# Fitting a minibinder to a DUF4332 domain

How can a small protein cover a patch of aromatic and aliphatic side chains, broken by glycines and edged with charges? Burying nonpolar surface is favorable, but the shapes must match, and polar groups that lose water need new partners. This is the problem posed by a largely helical site on a DUF4332 domain-containing protein from Candidatus Omnitrophica bacterium 4484_70.2.

Target sequence: MIDPGLNFFIKELVHYLKVEKVKELIEKDLDLVEYVKSKYGVWMGIVMGFLAGKPHLLQQLKNITTSDLLKMIKETRPDIYKVLETDKGKKWIEKQDLSKFFQF

Starting binder, 92 residues: QNLEKIKVSFKVLSKNKAVFEYEDDKVRIRVVFDLKEKLIKYYIKGKFKVEMKKEDVGEESFEFLVNILKFRGVDEKKAKEIVSKMKEFLKQ

Predicted starting complex, target first:
């Protein structure tokens, strides 16, 4: 069971992603976390600061599987999920490491 | 029984500088807005970690900030007031 705080964080991340940007990241094989940090870094820093007081959430984030992430994306953004079902999209999403948000 | 001391504010320091501050018992966050440099800089526990350009701030940023403040336990009216002051400052 995913903690409500972590669930909130992932939903906010996915909510602001644009499907056209995800297509671009996949095509150019660009890192999702680095893109989010470069574009929304300060706001994500605030979220990470709130999560830093809860060490169990950091552990959950490190243990999140690609399958878990895809399920959450399918539930909130089926348009993005469809792009991730392609061979290229599947390979791209498996490379993403959300624990990188905590590498400052 | 559950004493949560959350301090949150947006303070205009000068014509060109403002600071968003958040503090609880576990973390202290500061975001410095500099209109002269057109940069927004993030500090946690006194250490600079990341910056972004003022031009990259969109309306979704303000909606996001209201939502994460509410999630953390800040009263909705106060969260909207803080973000409204931030929006007005950044329009300059």
């Amino acid at each position: 069971m995913i903690d409500p705080g972590l669930n909130f964080f992932i939903k906010e991340l996915v909510h602001y992603l644009k499907v056209e940007k995800v297509k671009e990241l996949i095509e150019k094989d660009l890192d999702l976390v680095e893109y989010v940090k470069s574009k929304y870094g300060v706001w994500m820093g605030i979220v990470m600061g709130f999560l830093a007081g809860k060490p169990h959430l950091l552990q959950q984030l490190k243990n999140i599987t690609t399958s878990d992430l895809l399920k959450m994306i399918k539930e909130t953004r089926p348009d993005i999920y469809k792009v991730l079902e392609t061979d290229k999209g599947k390979k791209w999403i498996e490379k993403q490491d959300l624990s990188k948000f905590f590498q400052f | 029984q559950n004493l949560e001391k959350i301090k949150v504010s947006f303070k205009v320091l000068s014509k060109n500088k403002a600071v968003f501050e958040y503090e609880d018992d576990k973390v202290r966050i500061r975001v410095v807005f500099d209109l002269k440099e057109k940069l927004i800089k993030y500090y946690i526990k006194g250490k600079f970690k990341v910056e972004m350009k003022k031009e990259d701030v969109g309306e979704e940023s303000f909606e996001f900030l209201v939502n994460i403040l509410k999630f953390r336990g800040v009263d909705e009216k106060k969260a909207k007031e803080i973000v409204s002051k931030m929006k007005e400052f950044l329009k300059q």

All structures and binding outcomes here are computed predictions, with no affinity measurements behind them. Each candidate carries substitutions in the binder and is compared with the reference, the best design so far.

## 1. K17I + R72M

Binder Lys17 has no lasting target contact, while Arg72, in the first helix, rests against target Phe50. Predicted binding is essentially unchanged, so the starting design remains the reference. Met72 reaches target Ile46 as well as Phe50, and Ile17 makes no steady contact. Methionine suits such nonpolar neighbors, but the pair brings no net benefit here.

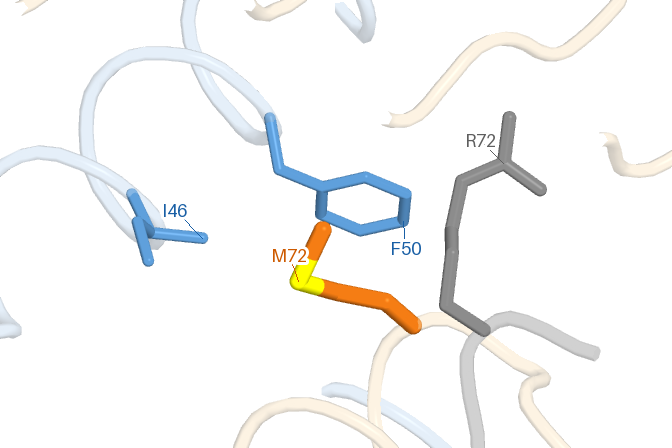
R72M beside target Ile46 and Phe50, with the old side chain gray, the new one orange and target residues blue. Dashes in these pictures mark polar contacts in a single prediction; a bond that most other predictions lack is treated as absent in the text.

## 2. Y42F + L65R

Binder Tyr42, on the fourth strand, covers target Val42, Gly45 and Ile46 and hydrogen-bonds to the Gly45 backbone. Binder Leu65 touches target Trp43. This candidate is a far poorer predicted binder, with no reliable placement on the target. Losing the hydroxyl while adding a charge may be costly in this background.

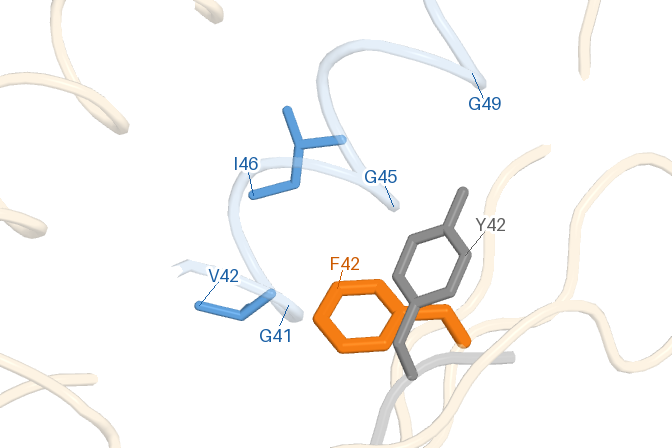
Y42F near target Val42, Gly45 and Ile46.

## 3. Y42W + M52L

Binder Tyr42 and Met52 both contact target Val42. The result is a much poorer predicted binder whose position is uncertain. A bulkier ring and a branched replacement for flexible methionine may fit badly together.

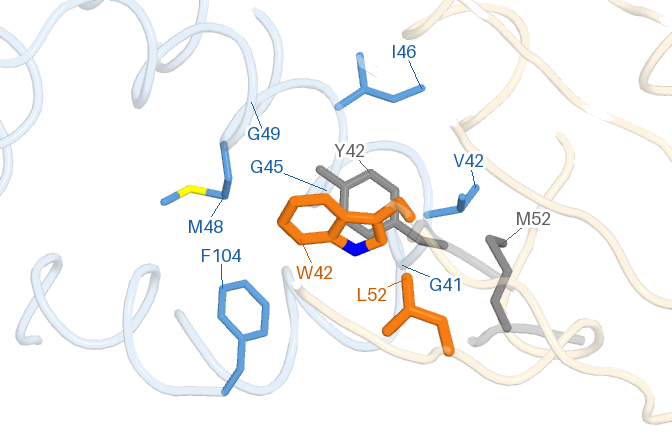
Y42W + M52L around target Gly41, Val42, Gly45 and Ile46.

## 4. Y42F + F64L

Alongside the substitution at binder Tyr42, this candidate replaces Phe64, which spans target Glu12, Tyr16, Trp43, Met44 and Val47. It is a poorer predicted binder and is set aside. No dependable pose emerges; leucine may underfill the ring's space, though the missing hydroxyl could also matter.

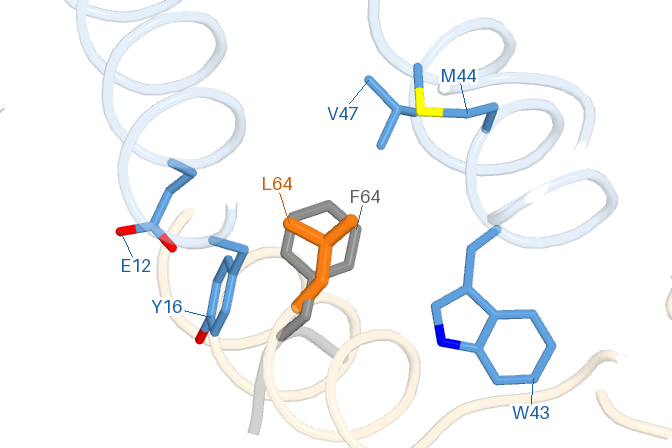
F64L among target Glu12, Tyr16, Trp43, Met44 and Val47.

## 5. Y42F + L65R + R72M

Binder Tyr42 lies over target Val42, Gly45 and Ile46, Leu65 against target Trp43, and Arg72 against target Phe50. Replacing them together gives a better predicted binder, which becomes the reference.

The pose shifts. Binder Phe42 keeps the same neighbors without the hydrogen bond, Arg65 lies against target Trp43, and Met72 touches target Ile46 and Phe50. Binder Asp24 gains a salt bridge to target Lys54.

Only R72M separates this from candidate 2, so it makes the difference in this background, perhaps by removing a charge from a nonpolar patch. Candidate 1 suggests that its benefit depends on the accompanying substitutions.

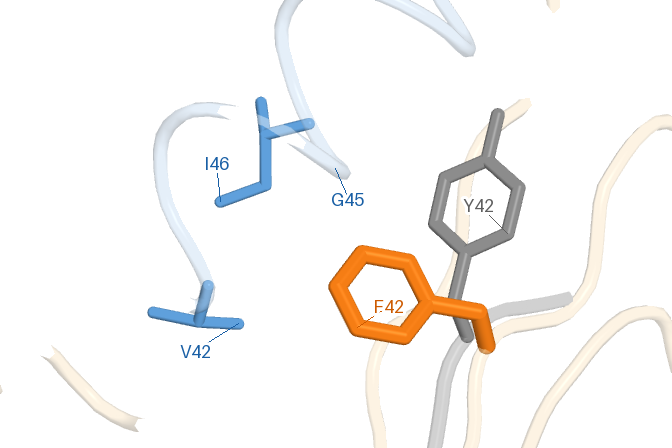
Y42F at target Val42, Gly45 and Ile46, with the old binder superposed on the new pose.

## 6. K17I + K45N

Neither binder Lys17, on the second strand, nor Lys45, in a loop, steadily touches the target. The candidate is a better predicted binder and takes over as the reference, retaining Y42F + L65R + R72M. The new residues also lack steady contacts. Elsewhere, binder Phe64 gains target Trp43 and binder Lys26 gains target Gly53, while binder Val27 loses its contacts. These small rearrangements leave the improvement unexplained.

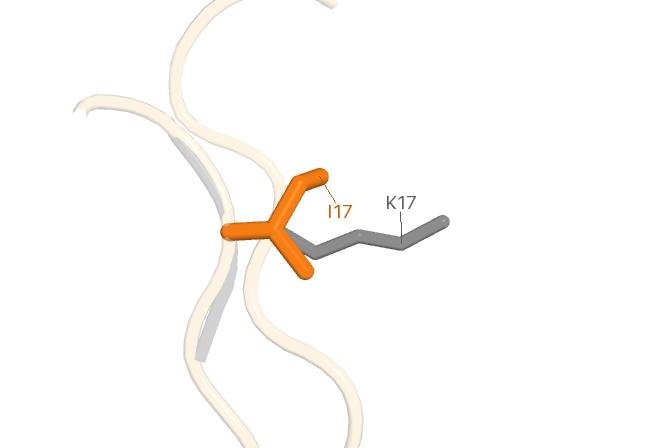
K17I, with no target residue near enough to draw.

## 7. D25N + F64S + F71R

Binder Asp25 grazes target Lys54. Binder Phe64 now sits among target Glu12, Leu13, Tyr16, Tyr40 and Trp43, and binder Phe71 among target Gly5, Leu6, Phe9 and Phe50. A far poorer predicted binder results. Ser64 retains only target Tyr16, Arg71 meets target Phe8 and Phe9, and Asn25 loses touch. Exchanging both rings for polar groups probably sacrifices much nonpolar burial.

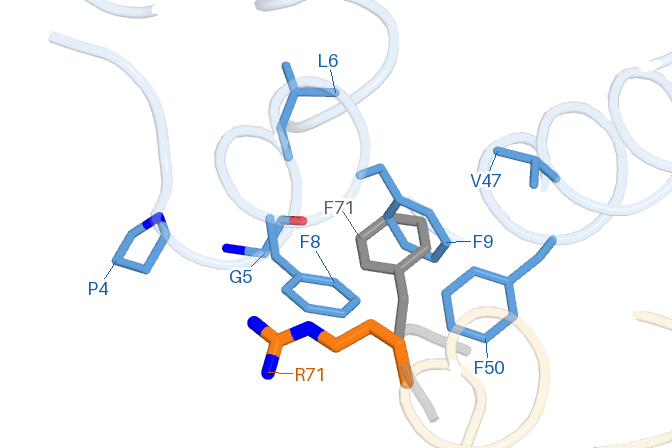
F71R near target Gly5, Leu6, Phe8, Phe9 and Phe50.

## 8. E59N + I68V + F71L

Binder Glu59 forms a backbone-to-backbone hydrogen bond with target Lys39. Binder Ile68 contacts target Phe9, Trp43 and Val47, near the ring of binder Phe71. This is a much poorer predicted binder. Val68 loses target Phe9, Leu71 keeps only target Gly5, and Asn59 merely brushes Lys39. Backbone bonds to target Val42 also disappear. Nonpolar character seems insufficient when the side chains shrink.

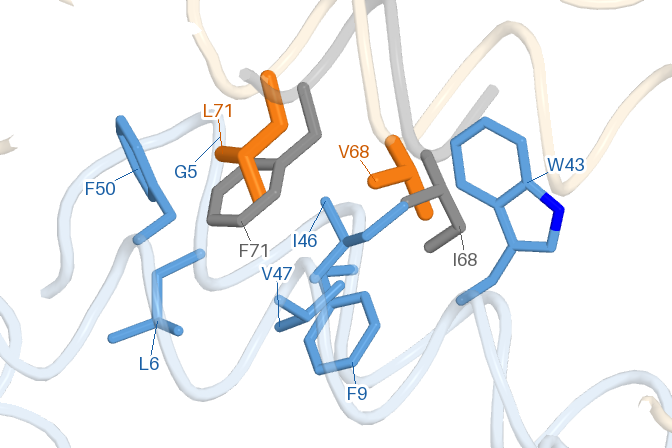
F71L + I68V facing target Gly5, Phe9, Trp43 and Val47.

## 9. F42Y + V50I

Binder Phe42 covers target Val42, Gly45 and Ile46, and binder Val50 touches target Phe104. The pair makes a far poorer predicted binder. Tyr42 hydrogen-bonds to the backbone of target Val42 and Ile50 keeps Phe104, but binder Met52 loses target Val42 and binder Phe64 loses target Trp43. The added bond apparently cannot offset disturbed packing, for which either substitution could be responsible.

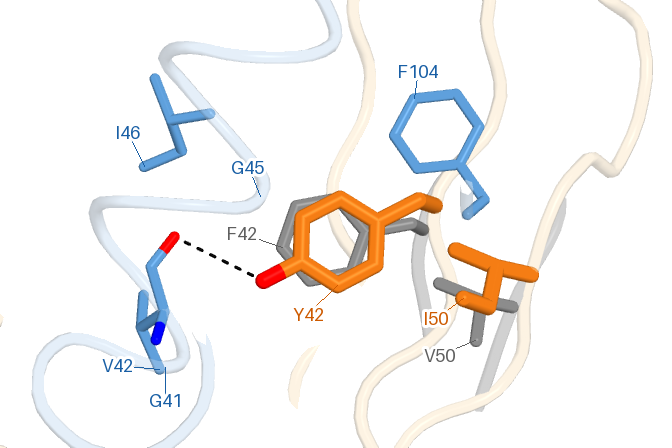
F42Y + V50I near target Val42, Gly45, Ile46 and Phe104.

## 10. M52Y + V57P + R65L

Binder Met52 touches target Gly41 and Val42, binder Val57 shares a backbone hydrogen bond with that valine, and binder Arg65 meets target Trp43. Again the candidate is a much poorer predicted binder. Tyr52 keeps only Val42 and Leu65 keeps Trp43, but Pro57 loses contact, and binder Asp56 loses its backbone bond too. Proline lacks an amide hydrogen and restricts the backbone, so it may disrupt this loop.

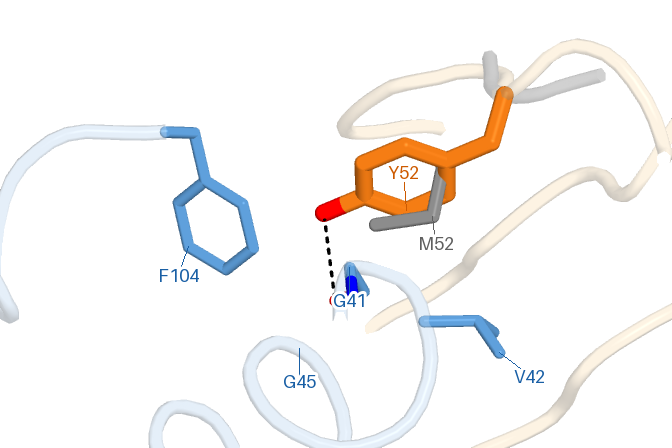
M52Y beside target Gly41 and Val42.

## 11. D24E + E59W + M72L

Binder Asp24 pairs with target Lys54, Glu59 bonds to the backbone of target Lys39, and Met72 bridges target Ile46 and Phe50. These substitutions yield a far poorer predicted binder. Glu24 preserves the salt bridge, but Trp59 only skims Lys39 and Leu72 loses Ile46. Binder Ser61 also loses its hydrogen bond to target Tyr16. A displaced loop and leucine's shorter reach may both contribute.

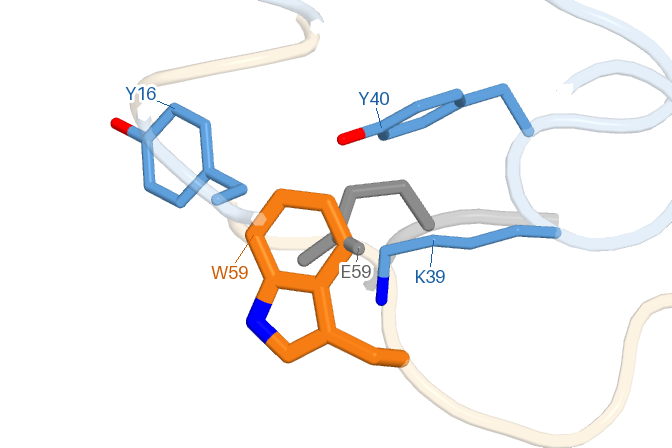
E59W near target Tyr16, Lys39 and Tyr40, with the old binder superposed on the new pose.

## 12. F42Q + E63F + I68V

Binder Phe42 lies across target Gly45 and its neighbors, Glu63 lightly touches target Tyr16, and Ile68 reaches target Phe9, Trp43 and Val47. The candidate is a much poorer predicted binder and cannot be placed reliably. A polar amide replacing the ring, together with a shorter valine, plausibly weakens nonpolar packing.

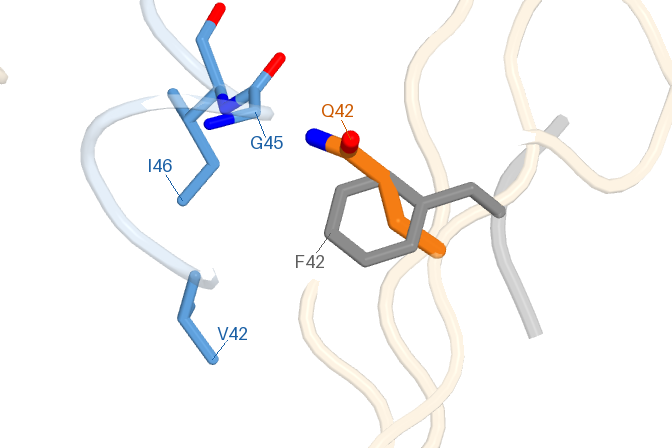
F42Q at target Val42, Gly45 and Ile46.

## 13. N45E + S61P + R65L

Binder Asn45 has no steady partner, Ser61 hydrogen-bonds to target Tyr16, and Arg65 contacts target Trp43. Out comes a far poorer predicted binder, with an unresolved pose. Proline removes the serine hydroxyl and may distort the approach to the helix, although the other substitutions cannot be excluded.

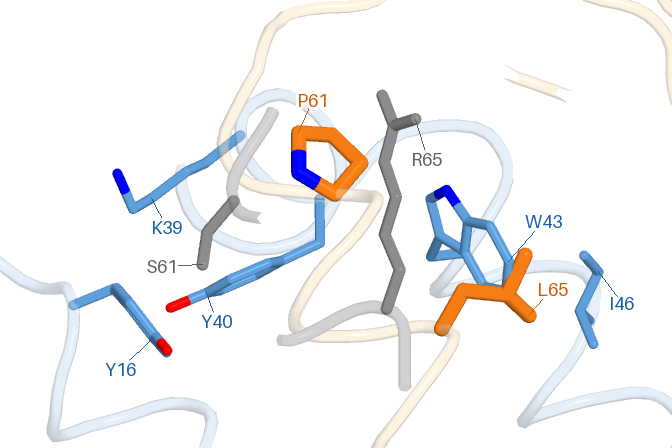
S61P + R65L near target Tyr16 and Trp43, with the variant overlaid on the earlier design's pose.

## 14. E59G + L69E

Binder Glu59 bonds through its backbone to target Lys39, and binder Leu69 rests against target Trp43. This pair gives a much poorer predicted binder with no trustworthy placement. Glycine may loosen the loop, while glutamate could put a poorly solvated charge against the indole ring.

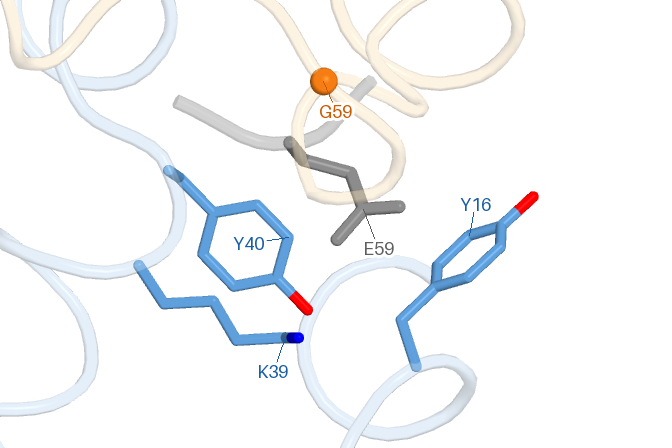
E59G near target Tyr16, Lys39 and Tyr40, with the variant overlaid on the earlier design's pose.

## 15. E59N + N67Y + M72F

Besides binder Glu59 at target Lys39 and binder Met72 at target Ile46 and Phe50, this candidate changes Asn67, which touches target Phe8 and hydrogen-bonds to target Glu12. It is a far poorer predicted binder, and its pose is doubtful. The added rings may crowd the helix face and cost the bond to Glu12.

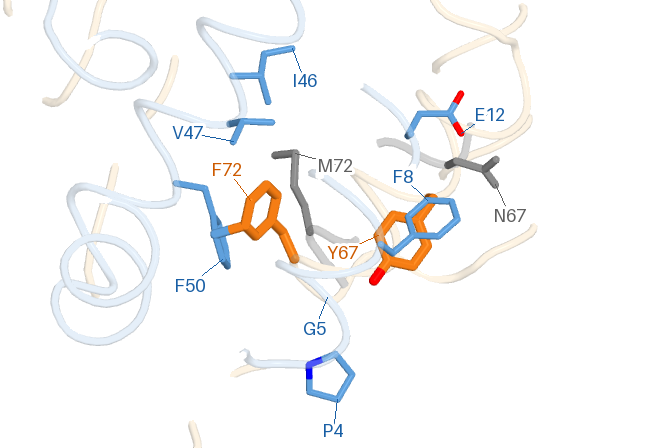
N67Y + M72F facing target Phe8, Glu12, Ile46 and Phe50.

## 16. F20S + F64H + R65L

Binder Phe20 touches target Ile46, Phe64 nestles by target Leu13, Tyr16, Tyr40 and Trp43, and Arg65 also meets Trp43. The outcome is a much poorer predicted binder without a credible pose. Serine and histidine probably supply too little nonpolar surface, though their effects are not separated from R65L.

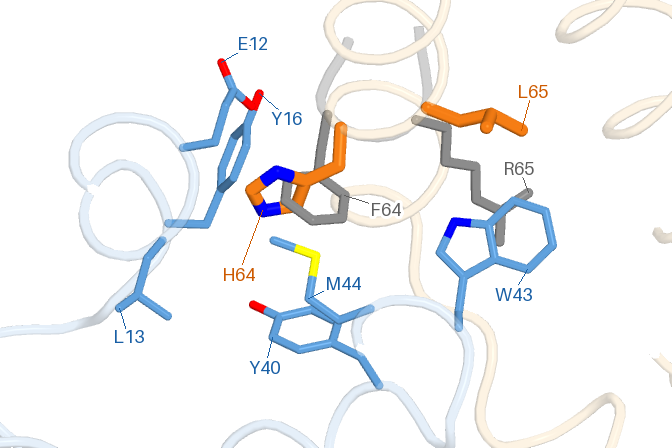
F64H + R65L among target Leu13, Tyr16, Tyr40 and Trp43.

## What the target asks of a binder

Candidate 6 is the best overall. It carries K17I + Y42F + K45N + L65R + R72M and is a far better predicted binder than the start, with a confidently modelled interface.

Final sequence: QNLEKIKVSFKVLSKNIAVFEYEDDKVRIRVVFDLKEKLIKFYINGKFKVEMKKEDVGEESFEFRVNILKFMGVDEKKAKEIVSKMKEFLKQ

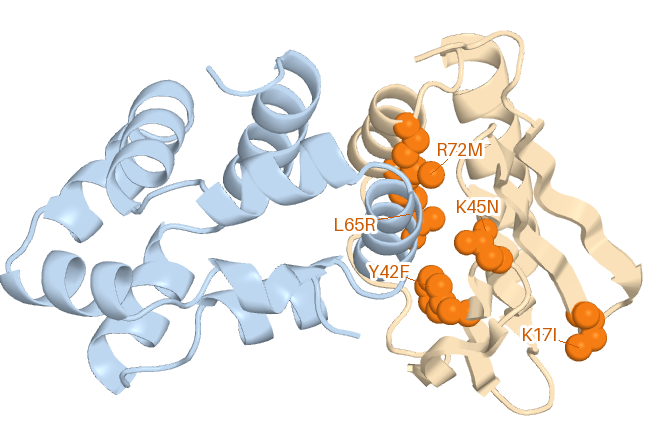
The final complex, with the target pale blue, the binder pale orange and side chains that differ from the start as orange spheres.

The predictions favor a well-fitted nonpolar face around target Phe9, Trp43, Ile46 and Phe50. On the binder's helix, that means phenylalanines at 64 and 71, isoleucine at 68, leucine at 69 and flexible methionine at 72. On its sheet, Phe20, Phe42 and Met52 cover the target's stretch from Gly41 to Ile46. Binder Phe42 and Arg65 are favored in the company of Met72.

The favored design also has specific polar contacts: the backbone of binder residues 56, 57 and 59 with target Val42 and Lys39, binder Ser61 with target Tyr16, binder Asn67 with target Glu12, and binder Asp24 with target Lys54.

Because substitutions came in groups, individual preferences remain inferences. The predictions argue against shrinking the large nonpolar side chains or making them polar, crowding the face with extra rings, and putting proline or glycine into the binder's loop from 56 to 61.